The site on this DUF2442 domain-containing protein from Rhodospirillales posed a problem of mixed chemistry. Its exposed hydrophobic side chains lay among carboxylates and arginines, so a binder had to cover nonpolar surface without stranding charges. All structures and binding effects here were predicted from modelled interfaces, and none was measured.

Target sequence: MMTNARRIAAIEAQPGYRLKVTWQDGGVAVVDMTGVVHRQAYFAALKDEAAFRQVTVIDYGTGIEWANGIDYSADSIEVMASEQTAMTADEFRAWKREMELSTNEMADIFGFSASTVKAYLAGESPIPVAVQIACHAMRENRAILDARFRPRVAGRPRKKPVAA

Starting binder: MNEEEFFIAFKAFRELRQRGIPIENGEPSSPAFKAFIEIVEKETGNKPSAETEELLLKAYRAYAENPKGSFRERNELLKKVFE

Backbone model:
């Protein structure tokens, strides 16, 4: 049962466009907002560090707001925090369970061998950044995953001839 | 109390969006509302009470009226339901 809510309990701006995020479940992350403030016109006013510092939690912890009226969702903060650290084998296994995929289905979706997927699941090989990105993309937009999914056909003969 | 229900609804709507399930019909018989309730059951581990389900239906209908709104607009709709 997933009872830990990812709501923000506290937010603190730090130098270098960083946000120290304390989640209501007690977890802490430091999120680098550099990409956000430099890549998107909506956030460009936050390049001023004095403006960036004036941030508060809103909507029961489901978002943050800067004094100038710019806002950002807690969901987006969670993605930022997750993508800015290496994905662990535990997180990859959790993603597999969440998406309800078999190891063979994962191999098909990622274009890997089953043994490669097993190595990632077991923590025997580090999770590549591209795999981490794909996991989050598929979670956020299930169409990306579904485009690659094919149901496994039970008992298909490997050398079944075409009838003449 | 009302904050917890707000968050449960918030998470369920997030999952509907992630799955690409459209919220176009405010009827309780709609497949999207049934999916919404199933997500709530998964999140809480329990089937919602009749009273809780009525509040969730109100939240669902409010959300159906503004399915493309910003996260702030959607949060305001949910807050009104769970006040």
């Amino acid at each position: 049962m997933m009872t830990n809510a990812r709501r923000i309990a506290a937010i603190e701006a730090q130098p270098g466009y960083r946000l120290k995020v304390t989640w209501q479940d007690g977890g802490v992350a430091v999120v680098d907002m550099t990409g956000v403030v430099h890549r998107q016109a909506y956030f460009a006013a936050l390049k001023d560090e004095a403006a960036f510092r004036q941030v508060t939690v809103i909507d029961y912890g489901t978002g943050i707001e800067w004094a100038n009226g710019i806002d950002y969702s807690a969901d987006s903060i969670e993605v930022m925090a997750s993508e800015q650290t290496a994905m662990t084998a535990d997180e990859f296994r959790a993603w597999k369970r969440e998406m309800e995929l078999s190891t063979n289905e994962m191999a098909d979706i990622f274009g890997f061998s089953a043994s490669t997927v097993k190595a990632y699941l077991a923590g025997e090989s580090p999770i590549p950044v591209a795999v981490q990105i794909a996991c989050h993309a598929m979670r956020e937009n299930r169409a990306i995953l579904d485009a690659r999914f094919r149901p496994r056909v039970a008992g298909r003969p490997r050398k079944k001839p075409v009838a003449a | 109390m009302n904050e917890e229900e707000f968050f449960i609804a918030f998470k369920a709507f997030r999952e509907l969006r992630q799955r690409g399930i459209p919220i176009e019909n405010g009827e309780p018989s709609s497949p999207a509302f049934k999916a919404f309730i199933e997500i709530v059951e998964k999140e809480t581990g329990n089937k919602p009470s009749a009273e809780t389900e009525e509040l969730l239906l109100k939240a669902y209908r409010a959300y159906a009226e503004n399915p493309k709104g910003s996260f702030r607009e959607r949060n305001e709709l949910l807050k009104k339901v769970f006040e």

This 83-residue helical minibinder met the target through its first and fourth helices. Each candidate was compared with the parent sequence, the best design up to that point.

## Candidate 1: F10Y

Binder F10, in helix 1, rested against target T62. Bearing F10Y, the binder was predicted to bind more strongly, and this became the parent sequence. The ring kept its packing and gained a hydrogen bond to target D75, which plausibly explained the benefit of adding a hydroxyl.

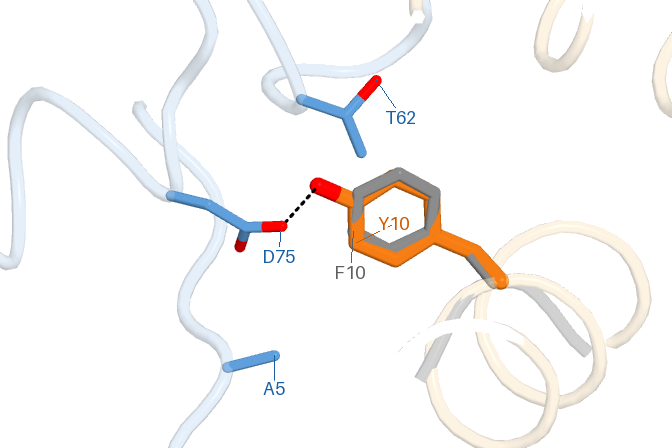
F10Y near target A5, T62 and D75, with the old side chain gray, the new one orange and target residues blue. Here and below, any dashes link polar atoms that lie close in one sampled model; only those that persist from model to model count as bonds in the text.

## Candidate 2: F7L

Binder F7, a turn earlier, lay across target A5, R6, R7 and T62. Once F7L was made, the modelled grip was looser than the parent's. Leucine reached only target R7, which also lost its salt bridge to binder E4. The smaller side chain probably covered this patch less well.

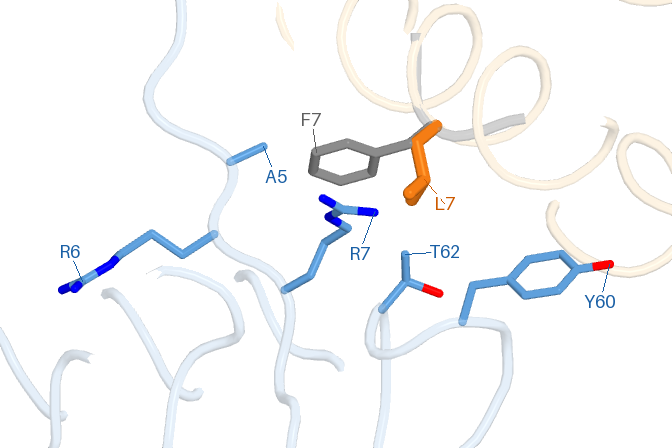
F7L near target A5, R6, R7, Y60 and T62.

## Candidate 3: F7L+R72K

F7L was paired with a mutation in helix 4, where binder R72 packed against target I58 and D71 and formed salt bridges with D59, E65 and D71. Against the target, this form was predicted to perform far worse than the parent. No reliable binding arrangement emerged. Since F7L alone had cost less, lysine apparently compounded the damage.

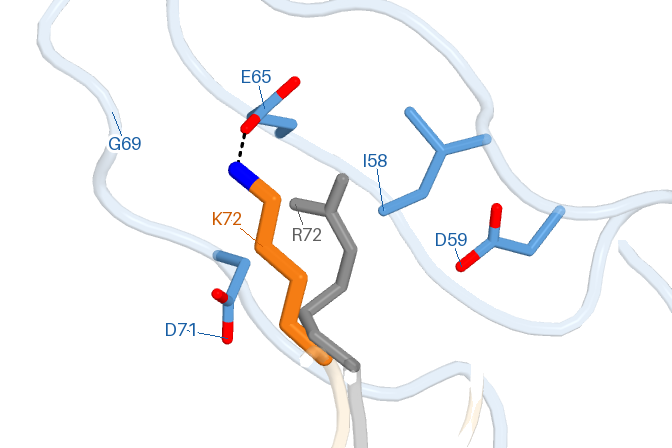
R72K near target I58, D59, E65, G69 and D71.

## Candidate 4: K42E+R72K

Binder K42, in helix 2, only grazed target M1 and M2, while R72 sat among the carboxylates. Introduced together, K42E+R72K were a predicted setback for binding. E42 stayed peripheral, and K72 still touched target D71 but kept a salt bridge only with E65. A compact ammonium group probably could not span the acids as arginine's broad guanidinium had.

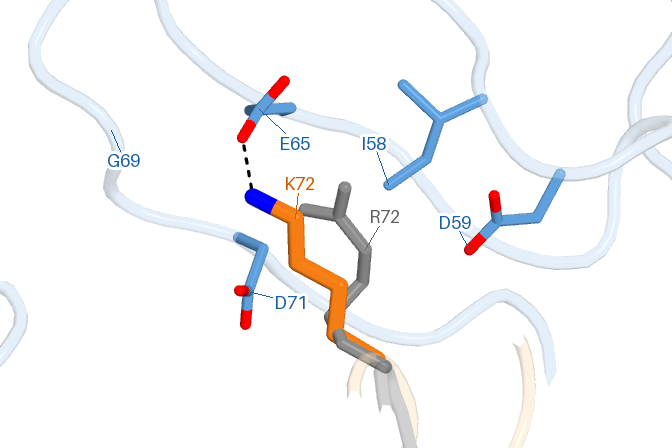
R72K beside target I58, D59, E65, G69 and D71.

## Candidate 5: F7P+Q18L+K42E

Here the mutations replaced the binder's F7 ring, the peripheral K42, and Q18, which packed and hydrogen-bonded with target E140 and made a backbone hydrogen bond to R142. F7P+Q18L+K42E likely made a far looser binder, and the model could not place it with confidence. Proline, which disrupts helical hydrogen bonding, was the natural suspect, though it was not tested alone.

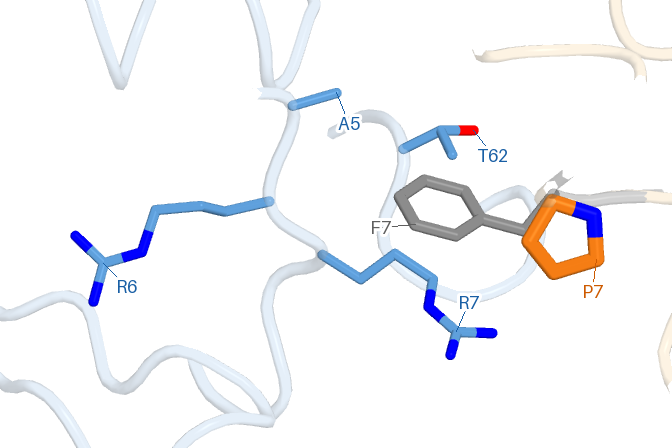
F7P, overlaid on the parent's pose, near target A5, R6, R7 and T62.

## Candidate 6: K11N+P67L+R72K

Binder K11, in helix 1, leaned on target A5, the loop residue P67 had no persistent contact, and R72 bridged the acidic cluster. With K11N+P67L+R72K, the binder was predicted to bind less strongly. N11 hydrogen-bonded to target N4 and the A5 backbone, and L67 stayed clear. Those gains may have been outweighed by K72 losing the bridges to target D59 and D71.

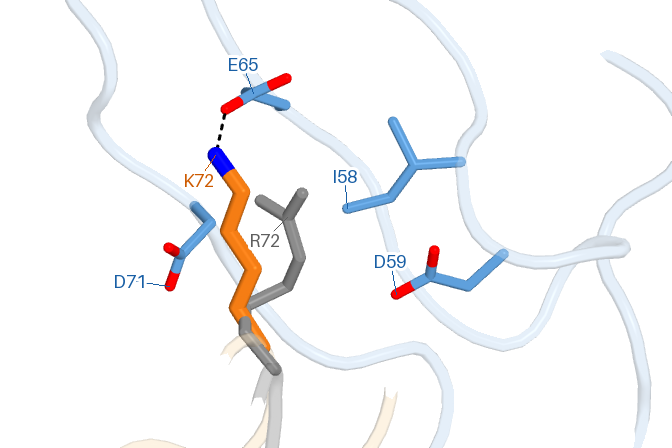
R72K near target I58, D59, E65 and D71.

## Candidate 7: F6L

Binder F6, in helix 1, packed against Y60 in a target loop. Once F6L was made, the computed grip was far looser, with no trustworthy pose to inspect. This lone mutation kept the position hydrophobic, suggesting that the ring's size or flat face mattered, either against the tyrosine or within the binder's own fold.

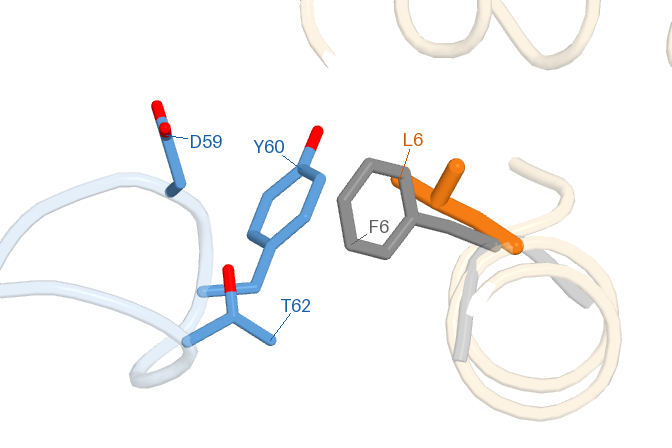
F6L, overlaid on the parent's pose, near target D59, Y60 and T62.

## Candidate 8: V40I+R72K

Binder V40, in helix 2, made no lasting target contact, whereas R72 engaged target I58 and the neighboring acids. The V40I+R72K form performed worse than the parent in the prediction. I40 remained off the interface. K72 preserved the packing on target I58 and D71 but bridged only to E65, pointing to charge pairing as lysine's shortcoming.

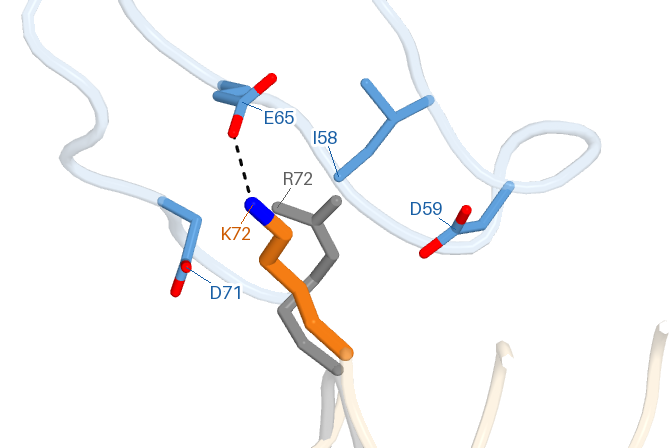
R72K beside target I58, D59, E65 and D71.

## Candidate 9: F7L+K11N+K42E

Binder F7 and K11 both touched target A5, with F7 extending to R6, R7 and T62, while K42 brushed the target's N-terminus. Together, F7L+K11N+K42E were a modelled setback. L7 lay against target R7 and Y60, N11 met N4 and the A5 backbone, and E42 held no steady contact. The binder's E4, Y10 and R14 lost polar links to target R7, D75 and E78, respectively, suggesting a less favorable seating of helix 1.

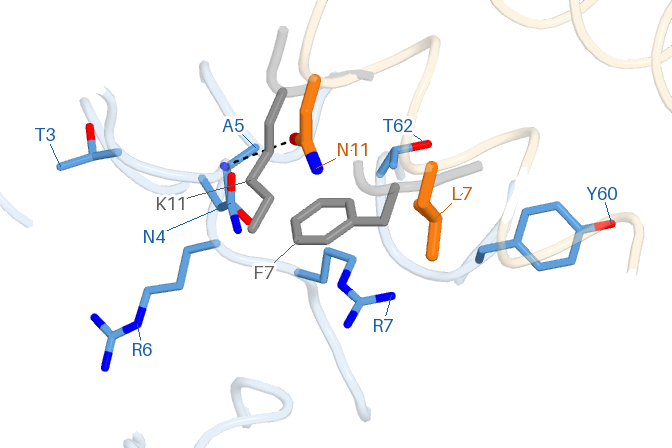
F7L and K11N near target T3, N4, A5, R6, R7, Y60 and T62.

## Candidate 10: K11N+I39L+A62G

Binder K11 touched target A5, but neither I39 in helix 2 nor A62 in helix 3 consistently reached the target. K11N+I39L+A62G likely made the binder neither tighter nor looser, and the parent was retained. L39 found target M2, N11 bonded to the A5 backbone, and binder E15 paired with target R142. Losses, including the binder's E4 and Y10 links to target R7 and D75, may have cancelled these gains.

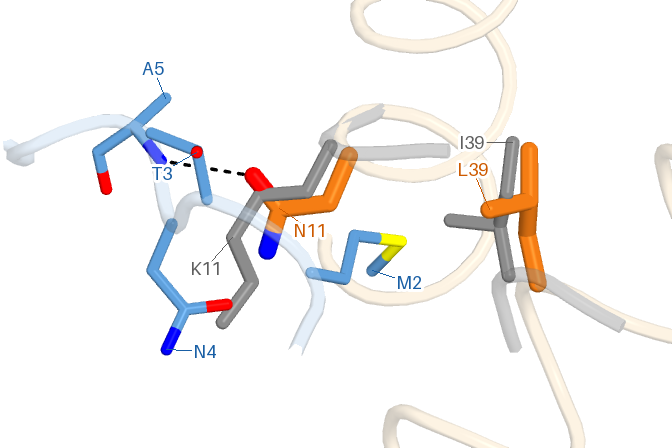
K11N and I39L near target M2, T3, N4 and A5.

## Candidate 11: R72K+E76D

Both mutations lay in helix 4, where binder R72 paired with the target's acids and E76 sat close to the like-charged target D59. Carrying R72K+E76D, the binder was expected to bind less strongly. The shorter D76 remained near that carboxylate, so the repulsion presumably persisted, while K72 again bridged only to target E65.

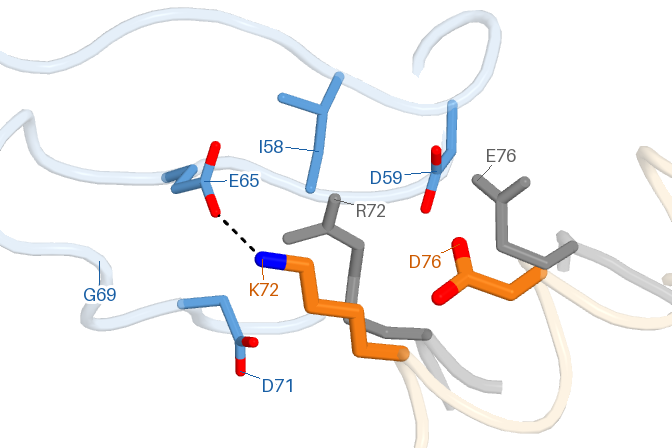
R72K and E76D near target I58, D59, E65, G69 and D71.

## Candidate 12: E4Q+R72T+N75H

Binder E4 formed a salt bridge with target R7, R72 served the acidic cluster, and N75 hydrogen-bonded to target D59 and T62. With E4Q+R72T+N75H in place, the predicted grip was far looser, and no credible complex formed. Disturbing polar contacts on both helices was probably too much, though the individual costs could not be separated.

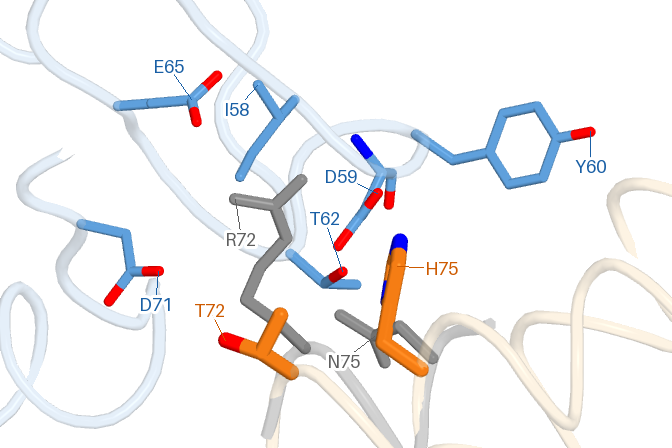
R72T and N75H, overlaid on the parent's pose, near target I58, D59, Y60, T62, E65 and D71.

## Candidate 13: I39L+K42E

In helix 2, binder I39 had no regular partner and K42 skimmed target M1 and M2. The I39L+K42E form was predicted to perform better and became the parent sequence. L39 and binder K11 packed against target M2, binder R14 hydrogen-bonded to T3, and E42 only brushed M1. Closer engagement of the target's N-terminus was a plausible cause, although neither mutation was isolated and L39 had also reached M2 in candidate 10.

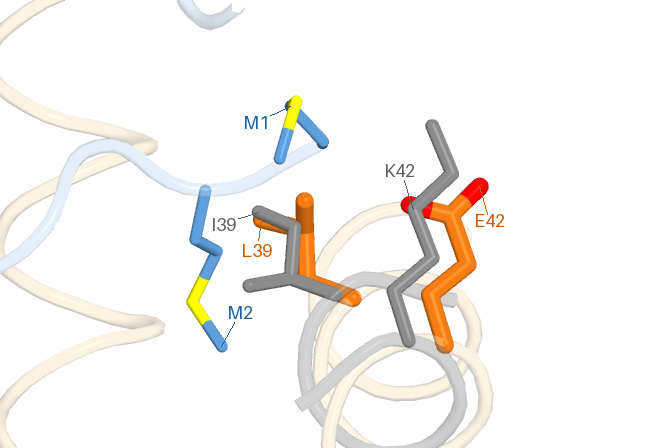
I39L and K42E near target M1 and M2.

## Candidate 14: F7L+Q18L+L56F

In this parent, binder F7 covered target A5, R7 and T62, and Q18 packed on E140 and hydrogen-bonded to T3 and R142. L56, in helix 3, lay off the interface. F7L+Q18L+L56F were a predicted improvement and were carried forward.

L18 kept the E140 packing and the backbone bond to R142, binder E42 gained a hydrogen bond to the target M2 backbone, and F56 made no steady contact. L7 touched target R7 and Y60, just as in the lower-ranked candidate 9. The contacts did not clearly explain the gain, and the other mutations may have offset a cost from F7L.

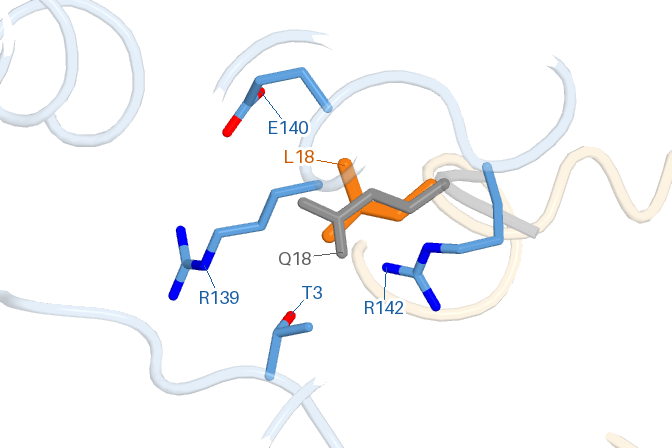
Q18L near target T3, R139, E140 and R142.

## Candidate 15: R72K+V81A

Binder R72 now formed salt bridges with target E65 and D71, while V81, late in helix 4, had no stable partner on the target. R72K+V81A likely made a looser binder. A81 stayed away, K72 lost the D71 bridge, and hydrogen bonds to target M2 and T3 disappeared. Lysine's narrower pairing again offered a possible explanation.

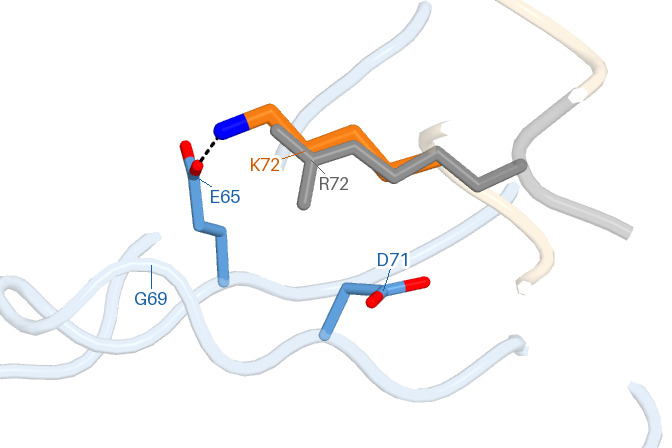
R72K near target E65, G69 and D71.

## What the target asked for

The best design was candidate 14, carrying F7L+F10Y+Q18L+I39L+K42E+L56F. It was predicted to bind far better than the start, with a confidently modelled interface.

Final binder: MNEEEFLIAYKAFRELRLRGIPIENGEPSSPAFKAFIELVEEETGNKPSAETEELFLKAYRAYAENPKGSFRERNELLKKVFE

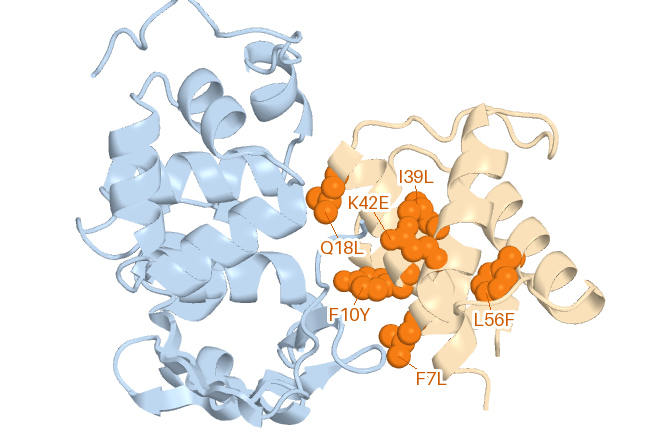
The final complex, with the target pale blue, the binder pale orange and side chains that differ from the start as orange spheres.

The predictions favored an aromatic ring at binder position 6, against target Y60, and tyrosine at 10, against T62, although the tyrosine's hydrogen bond to D75 did not persist in the final model. They also favored arginine at 72, facing target E65 and D71. Every candidate with lysine there fared worse, though each carried other mutations.

Binder position 7 suited a bulky hydrophobe, with leucine advancing only alongside Q18L+L56F. At the target's N-terminus, the models favored binder L39 and E42 in combination, against M2, while L18 preserved the contacts with target E140 and R142.

Other binder residues supported the modelled interface without being tested alone. F71 packed against target I58, G63, D71 and S73, N75 and K79 engaged D59, R14 and R17 paired with D75, and E3 and E15 paired with R7 and R142. The predictions argued against shrinking the ring at binder position 6, putting proline into helix 1, or weakening the polar contacts between helix 4 and the target's acidic patch.